# Editing an antibody Fv against an ACT domain-containing protein

The target is an ACT domain-containing protein from the Telluria group.

Target sequence (residues named without a prefix): MPIPAPPRYSGSMELHEKIFRLRVERDVATATMETVLAVLRRGGLGLHSLSMAPGRHGVDVHVRVQADAPEPLLLCRLRLCNIIGVLKIRELPSAPDRRT

Starting Fv (heavy chain H: and light chain L:, each numbered sequentially): VH: EVQLVESGAEVKKPGASVKVSCKASGYTFTNYLMHWVRQAPGQRLEWMGWILPNGGITKYSQKFQDRVTITRDTSASTAYMELSSLRSEDTAIYYCARPPDSAYYGGVYLVNYGLHYWGQGTLVTVSS VL: QSALTQPASVSGSPGQSITISCTGTSSDVDYLNFVSWFQQHPGKAPKLMLYDVSTRPSGVSSRFSGSKSGNTASLTISGLQAEDEADYYCSSKGEGQTVVFGGGTKLTVL

Predicted starting complex, target first:
Amino acid sequence: MPIPAPPRYSGSMELHEKIFRLRVERDVATATMETVLAVLRRGGLGLHSLSMAPGRHGVDVHVRVQADAPEPLLLCRLRLCNIIGVLKIRELPSAPDRRT
Amino acid sequence: EVQLVESGAEVKKPGASVKVSCKASGYTFTNYLMHWVRQAPGQRLEWMGWILPNGGITKYSQKFQDRVTITRDTSASTAYMELSSLRSEDTAIYYCARPPDSAYYGGVYLVNYGLHYWGQGTLVTVSS
Amino acid sequence: QSALTQPASVSGSPGQSITISCTGTSSDVDYLNFVSWFQQHPGKAPKLMLYDVSTRPSGVSSRFSGSKSGNTASLTISGLQAEDEADYYCSSKGEGQTVVFGGGTKLTVL
Repeated sequence: MPIPAPPRYSGSMELHEKIFRLRVERDVATATMETVLAVLRRGGLGLHSLSMAPGRHGVDVHVRVQADAPEPLLLCRLRLCNIIGVLKIRELPSAPDRRT
Repeated sequence: EVQLVESGAEVKKPGASVKVSCKASGYTFTNYLMHWVRQAPGQRLEWMGWILPNGGITKYSQKFQDRVTITRDTSASTAYMELSSLRSEDTAIYYCARPPDSAYYGGVYLVNYGLHYWGQGTLVTVSS
Repeated sequence: QSALTQPASVSGSPGQSITISCTGTSSDVDYLNFVSWFQQHPGKAPKLMLYDVSTRPSGVSSRFSGSKSGNTASLTISGLQAEDEADYYCSSKGEGQTVVFGGGTKLTVL
């Protein structure tokens, strides 16, 4: 931790994070994922990671999203829930931080 | 200005079908869901289904899914609701309705459950 | 069917505040985030008064406000006026991106 990044301001610079698991309808998965990414971008959210794999009842998508406050993450969940082609959404527990 | 203009009143016999149209103007028809909602005399509002005109994806109420078909003609900016096997209980005013402007979000179609713009309603009477 | 329960009727006098409740069956906590409220006068199409719990469309009086707590959404009308006498419906998200309406509440202004 060298000369610190000087602008970590109290409160407003805290990193908040959520992991969402989406079940996406297979036949519209590409368009649905474009929409997921558009919601993240327009919400000003950080995309940490995104993975997709085939599932039994659709496409399973895990997205890790970051923001400077908790409210944008709540709005994100609400918007993702309403995307046509998102069949289910669940919030997963965060993994412990493993940075050394 | 957003307008939704529905087809005229209809009188049908039991067992027939009815197809109500809803012509949209004042906005890009393919950007917003179109919902269909009915109301029998003195009764509550009942949601029947919606269509996304871009691509034609539909969702139906479980109550109506065996008898309702919602379609659209994008070149005419018109949605349609067809209800088959009519009974006297289907006597109602049938409305088309569109979500608020916020339901379209920069190329994103949201299923917001507000219904801001309404057609004038189409009375369908089913009698012997 | 997910059900939304409203009282059948409420009443108030001019100038008072009244509240109409809309209570959902509970297991999907997200569905009450999408509550809308409609006013309907006899012979007219419904008018959207609130959506997304508390958002007022342009042209709706600030006398109409919305909130939610637990499994209940509420419409509050302050400064009650004779013209507020109407039927009021809530709606919300149902299963599978469907829509559910409440049974309606008749508001009488005494």

All structures here are computational predictions, and each effect is calculated at the modelled interface rather than measured.

## Step 1: H:V108Y

H:V108, in CDR-H3, rests against the target's helical residue T35 and is changed to tyrosine. The modelled interaction gets much stronger, and this design becomes the incumbent, on which the next edit is made.

H:Y108 keeps T35 and also reaches E34 and A38. Elsewhere, H:Y105 now meets V39, while L:K93 and L:Q97 hydrogen-bond to the backbone of C81. The aromatic ring probably covers a stretch of helix that valine is too short to span.

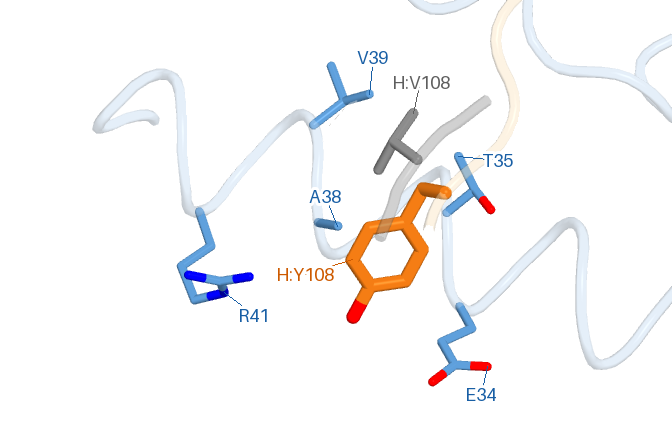
H:V108Y, with the old side chain in gray, the new one in orange, and target residues E34, T35, A38, V39 and R41 in blue. In every panel, a dashed line is a polar contact in that particular model; the text follows the consensus of the predictions, so the two can differ.

## Step 2: H:T58I

Isoleucine replaces H:T58, a CDR-H2 residue with no consistent target contact. Predicted affinity falls, so the edit is dropped.

The isoleucine does not engage the target either, and the contacts leave the loss unexplained.

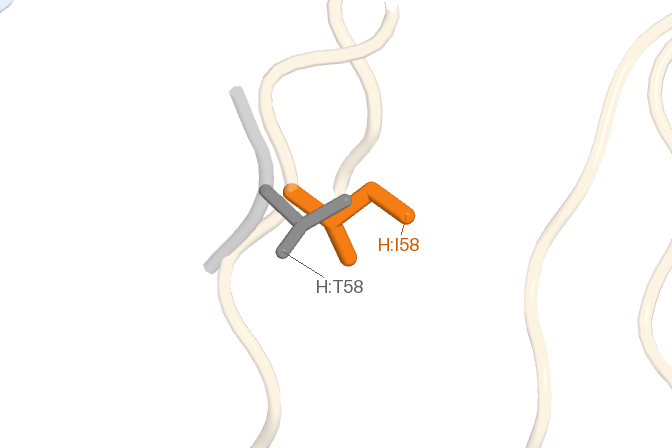
H:T58I, with no target residue close enough to draw.

## Step 3: H:Y105K

In CDR-H3, H:Y105 lies against V39 and R42. With lysine in its place, the design is a far poorer predicted binder, and the incumbent stands.

H:K105 only grazes R42. H:W50 loses I84, H:Y108 loses E34, and L:K93 loses its hydrogen bond to C81. Besides giving up the ring's packing, the edit puts a positive charge near R42 and R79, which probably repel it.

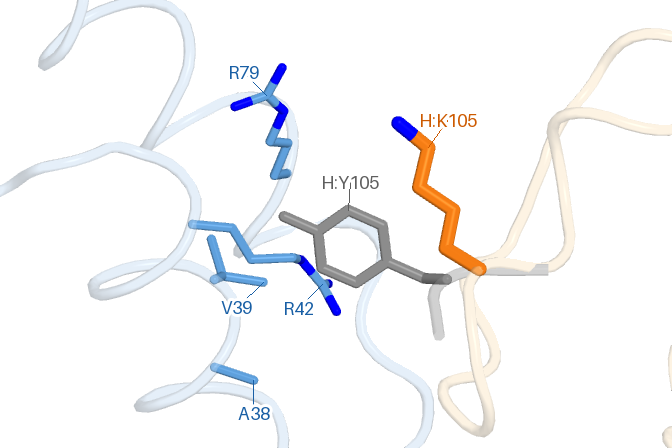
H:Y105K beside target residues A38, V39, R42 and R79.

## Step 4: H:D101G

H:D101, also in CDR-H3, makes no lasting contact with the target and is changed to glycine. The predicted effect is strongly positive, and the new incumbent carries H:D101G along with H:V108Y.

Glycine adds no contact, and the hydrogen bond from L:K93 to C81 is lost, so the contacts do not account for the gain. Removing a charge or freeing the backbone may help the loop settle, but this is conjecture.

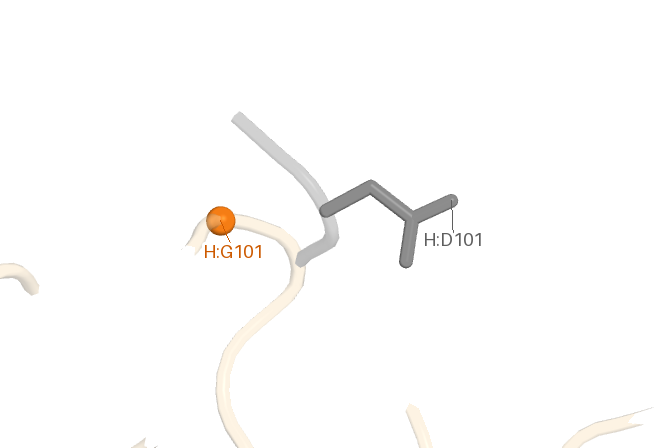
H:D101G, with the old binder laid onto the new pose and no target residue near enough to show.

## Step 5: L:V99L

Leucine replaces L:V99, a CDR-L3 residue that does not steadily touch the target. Predicted affinity is essentially unchanged, and the incumbent keeps valine.

L:L99 also stays clear of the target, as might be expected of a conservative swap outside the contact surface.

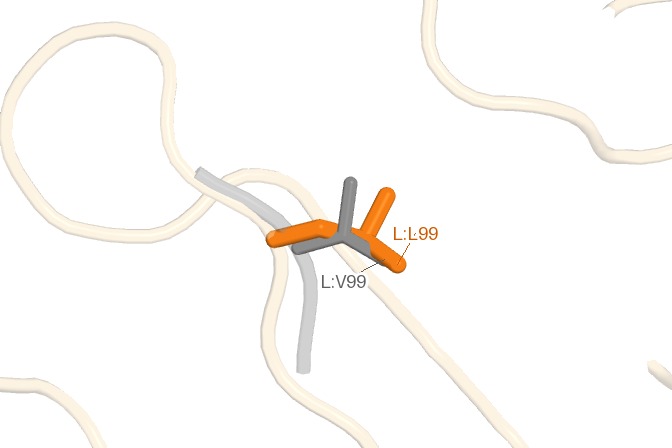
L:V99L, with no target residue within drawing range.

## Step 6: L:N33D

L:N33, in CDR-L1, sits against L78 and becomes aspartate. The modelled interaction stays about as strong, and the edit is not carried forward.

L:D33 preserves the L78 contact. The two side chains are nearly alike in shape, which seems to matter more here than charge.

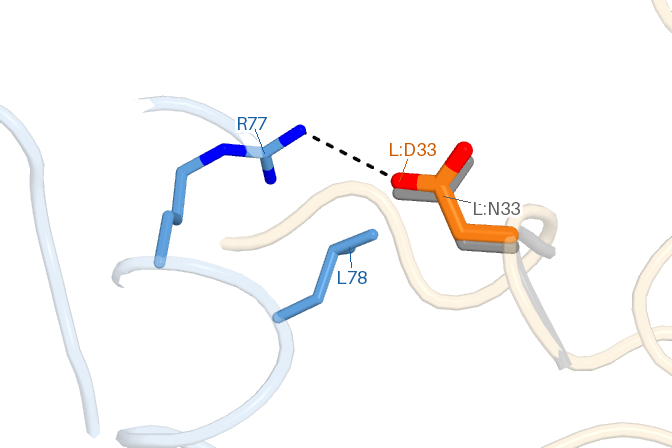
L:N33D next to target residues R77 and L78.

## Step 7: H:Y105G

In the incumbent, H:Y105 contacts V39, R42 and R79. Glycine removes its side chain altogether. The predicted effect is negative, and tyrosine stays.

H:G105 has no stable contact. H:Y108 picks up V39 but loses E34, and H:V111 parts from I84. Lost packing or a looser loop may be responsible. The penalty is milder than lysine's on the earlier incumbent, which fits the idea that positive charge carries its own cost here.

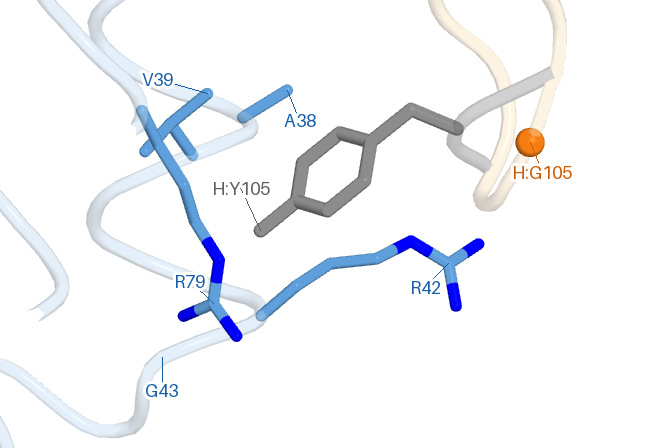
H:Y105G with target residues A38, V39, R42, G43 and R79.

## Step 8: H:L33F, H:Y105H and L:Q97S

Three edits arrive together. H:L33 in CDR-H1, which has no regular target contact, becomes phenylalanine. H:Y105, against V39, R42 and R79, becomes histidine. L:Q97 in CDR-L3, which touches N82 and hydrogen-bonds to the backbone of C81, I83 and V86, becomes serine. Predicted affinity rises, and all three enter the incumbent.

H:F33 now presses against I84, whereas H:H105 only brushes R42 and L:S97 scarcely reaches C81 and N82. H:Y108 trades E34 for V39 and R42, and H:L110 gains N82. Packing is lost between H:V111 and I84 and between H:Y113 and N82. An aromatic ring on the hydrophobic I84 is a plausible benefit, but this step cannot assign credit to any one edit.

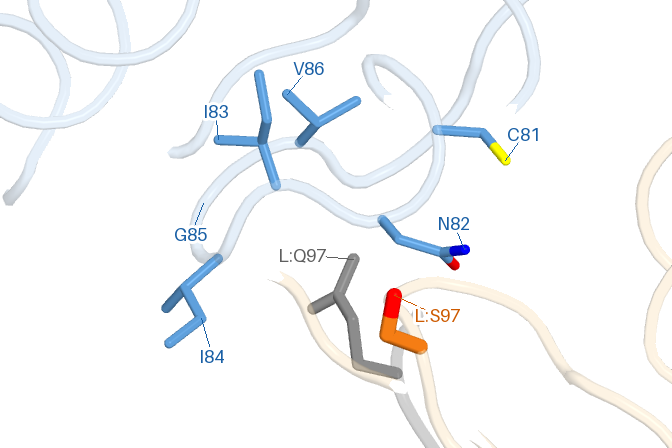
L:Q97S beside the target segment from C81 to V86.

## Step 9: H:W50I, H:Y113W and L:K93R

Isoleucine replaces H:W50, which lies on I84 from CDR-H2. Tryptophan replaces H:Y113, a hydrogen-bond partner of N82 in CDR-H3. Arginine replaces L:K93 in CDR-L3, which touches C81 and hydrogen-bonds to its backbone and to N82. The modelled interaction gets much weaker, and none is kept.

H:I50 falls short of I84. H:W113 still bonds to N82 and also packs against it, while L:R93 holds C81 but exchanges N82 for the backbone of V86. H:K59, H:V111 and L:S97 all gain contacts with I84. These may be poor substitutes for the broad ring of H:W50, although either of the other edits could share the blame.

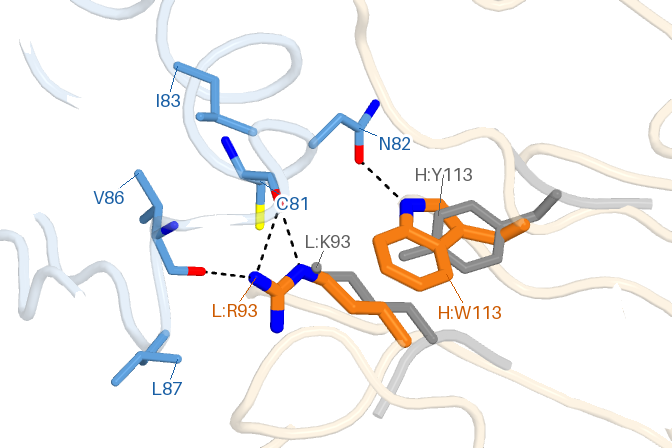
L:K93R and H:Y113W with target residues C81, N82, I83, V86 and L87.

## Step 10: H:H105Y, H:Y108A and H:V111I

All three edits lie in CDR-H3. H:H105, in faint contact with R42, returns to tyrosine. H:Y108, spanning T35, A38, V39 and R42, shrinks to alanine. H:V111, which rests on N82 and shares a backbone-to-backbone hydrogen bond with it, becomes isoleucine. Predicted affinity falls sharply, leaving the incumbent in place.

H:A108 retains only T35. H:Y105 regains V39, R42 and R79, and H:I111 keeps N82 while adding I84. However, H:L110 and H:Y113 lose contacts with N82, and L:G96 loses its backbone bond to L87. Uncovering the helix at H:108 is a likely cause, though it is not tested alone.

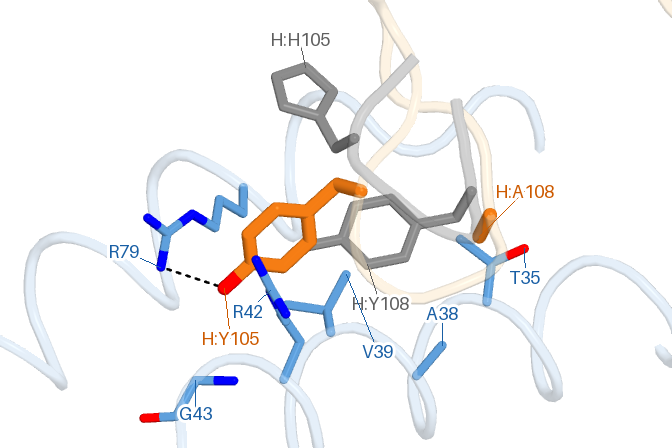
H:Y108A and H:H105Y with target residues T35, A38, V39, R42, G43 and R79.

## Step 11: L:K93E

Glutamate reverses the charge of L:K93, which hydrogen-bonds to N82 and the backbone of C81. The predicted effect is strongly negative, so lysine is retained.

L:E93 makes no dependable contact. The hydrogen bond from H:Y113 to N82 also goes, as does the salt bridge from L:D30 to R77. Lysine can donate a hydrogen bond to a backbone carbonyl and a carboxylate cannot, so the edit probably unsettles this whole polar network.

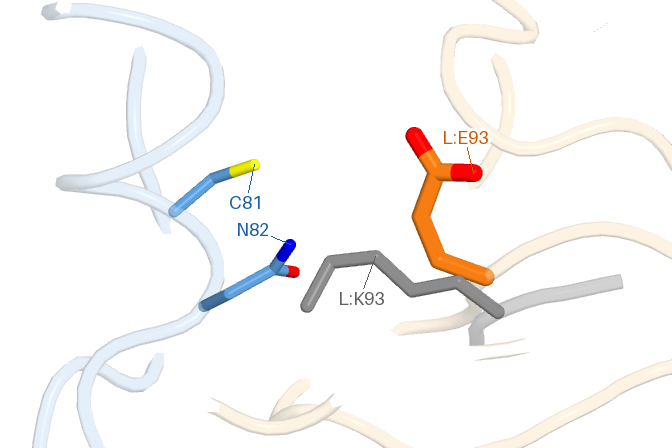
L:K93E near target residues C81 and N82.

## Step 12: H:H105Y

H:H105, which just skims R42, now reverts to tyrosine on its own. The predicted effect is neutral, and the incumbent keeps histidine.

H:Y105 makes a backbone hydrogen bond with R42 but does not recover its earlier packing. Either ring apparently serves. This suggests that the gain in step 8 and the loss in step 10 come mainly from the other edits in those steps.

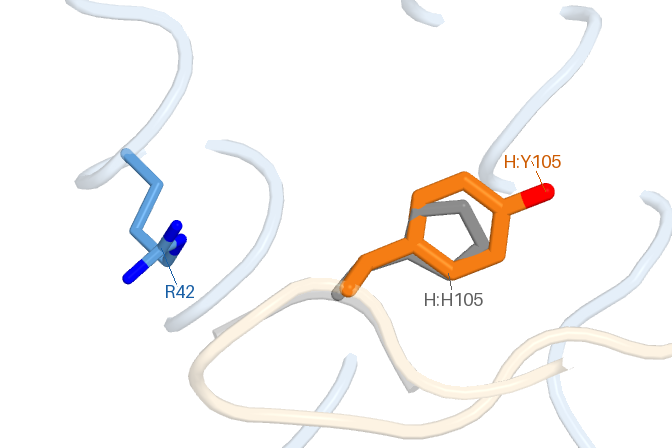
H:H105Y alongside target residue R42.

## Step 13: H:V111L

H:V111, held to N82 by packing and a backbone hydrogen bond, is lengthened to leucine. The result is a poorer predicted binder and is set aside.

H:L111 keeps those interactions and adds I84, so the contacts offer no clear explanation. Valine's compact, beta-branched shape may better support the backbone where it pairs with N82.

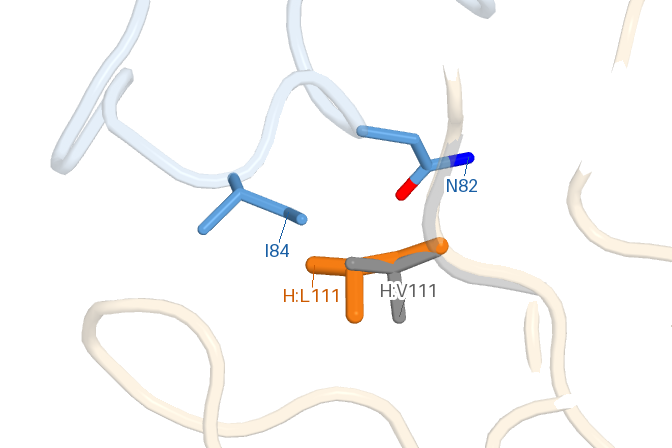
H:V111L with target residues N82 and I84.

## Step 14: L:F34L

L:F34, in CDR-L1, covers the helical residues L78, C81 and N82. When leucine replaces it, predicted affinity falls steeply, and the incumbent is unchanged.

L:L34 loses L78 and makes only glancing contact with C81 and N82. L:Y31 gains C81, but H:V111 stops packing against N82, and the hydrogen bonds from H:Y113 to N82 and from L:K93 to C81 disappear. The flat ring seems both to cover the helix and to position it for these partners.

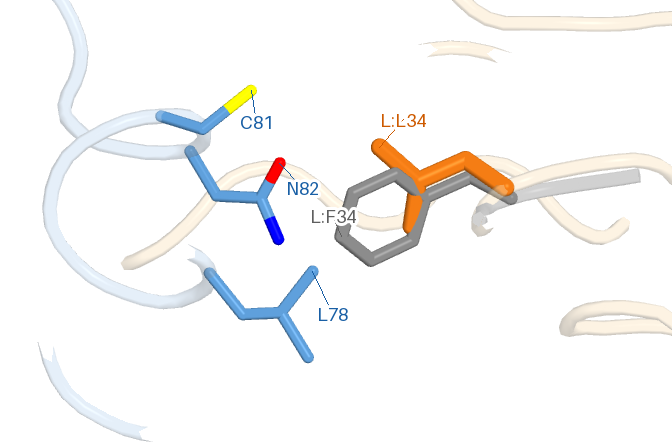
L:F34L beside target residues L78, C81 and N82.

## Step 15: H:F33V, H:L52Y and L:N33S

H:F33, which lies on I84, becomes valine. H:L52 in CDR-H2, which hardly reaches I84, becomes tyrosine. L:N33, against L78, becomes serine. This variant is a much poorer predicted binder and is discarded.

H:Y52 now packs against I84, but H:V33 only grazes it, and L:S33 lets go of L78. H:Y109 gains a backbone bond to I84, while the losses include the salt bridge from H:K59 to E25 and the contact of H:L110 with R79. The two smaller side chains may give up more than the tyrosine supplies, but the edits cannot be separated.

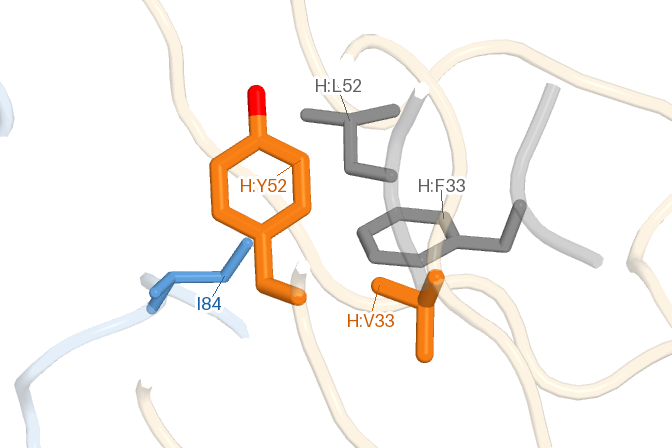
H:F33V and H:L52Y with target residue I84.

## Step 16: H:Y108L, L:N33D and L:E95A

Leucine replaces H:Y108 over T35, A38, V39 and R42, and aspartate again replaces L:N33 at L78. Alanine replaces L:E95, a CDR-L3 residue in marginal contact with L87. The modelled interaction gets far weaker, and the incumbent stands.

H:L108 holds only A38 and R42, and H:L110 loses N82. Contacts at both light-chain positions are unchanged. Since L:N33D is neutral in step 6, reduced helix coverage at H:108 is the likeliest cause, although L:E95A is not ruled out.

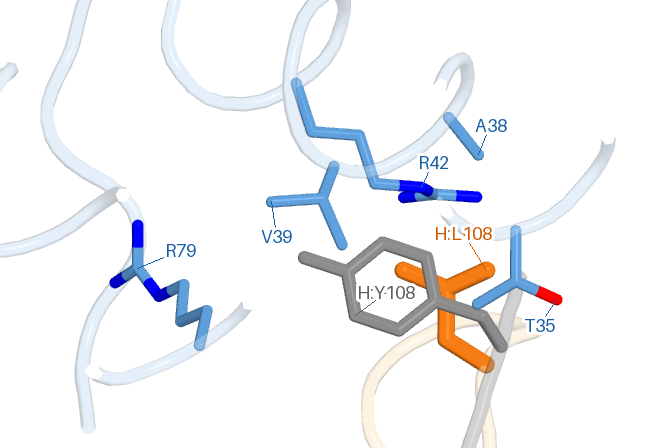
H:Y108L with target residues T35, A38, V39, R42 and R79.

## Step 17: H:V111Y

H:V111, the backbone partner of N82, is enlarged to tyrosine. The predicted effect is large and negative, so valine remains.

H:Y111 still bonds to N82 and rests against it, but L:F34 loses L78 and L:K93 loses its hydrogen bond to N82. Together with the milder loss for leucine, this suggests that added bulk disturbs the fit around N82.

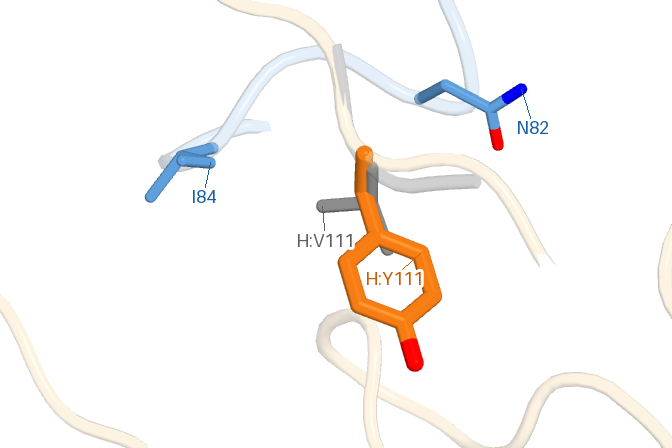
H:V111Y beside target residues N82 and I84.

## The final design

The best design overall is the incumbent from step 8, carrying H:L33F, H:D101G, H:Y105H, H:V108Y and L:Q97S. It is a far better predicted binder than the starting Fv, and its interface is modelled with confidence.

Final sequence: VH: EVQLVESGAEVKKPGASVKVSCKASGYTFTNYFMHWVRQAPGQRLEWMGWILPNGGITKYSQKFQDRVTITRDTSASTAYMELSSLRSEDTAIYYCARPPGSAYHGGYYLVNYGLHYWGQGTLVTVSS VL: QSALTQPASVSGSPGQSITISCTGTSSDVDYLNFVSWFQQHPGKAPKLMLYDVSTRPSGVSSRFSGSKSGNTASLTISGLQAEDEADYYCSSKGEGSTVVFGGGTKLTVL

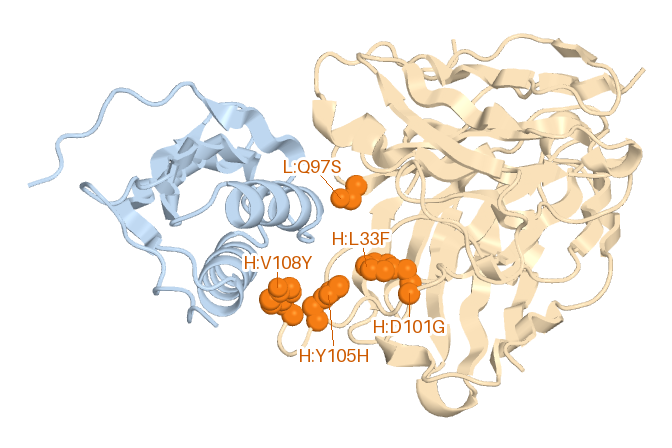
The final complex, with the target in pale blue, the binder in pale orange, and side chains that differ from the start as orange spheres.

## What this target wants from a binder

On the helix from T35 to R42, the predictions favor a large aromatic side chain at H:108. Tyrosine far outperforms valine, and the combinations containing alanine or leucine fare badly. Nearby H:105 accepts tyrosine or histidine, while glycine and especially lysine are disfavored.

Around C81 and N82, they favor a close-fitting network: the ring of L:F34, a positively charged hydrogen-bond donor at L:K93, and a compact valine at H:111 whose backbone pairs with N82. Leucine at L:34, glutamate at L:93, and leucine or tyrosine at H:111 each lower predicted affinity. H:L110 adds hydrophobic packing here, and H:Y113 hydrogen-bonds to N82.

At the loop residue I84, the predictions appear to favor the aromatic pair H:F33 and H:W50, though the evidence comes only from combined edits. Salt bridges from H:K59 to E25 and from L:D30 to R77, and the backbone bond from L:G96 to L87, round out the interface but are not tested directly.

Away from the contacts, the predictions prefer glycine to aspartate at H:101 and threonine to isoleucine at H:58. Overall, they favor covering the target's hydrophobic patches with rings while leaving the network around N82 uncrowded.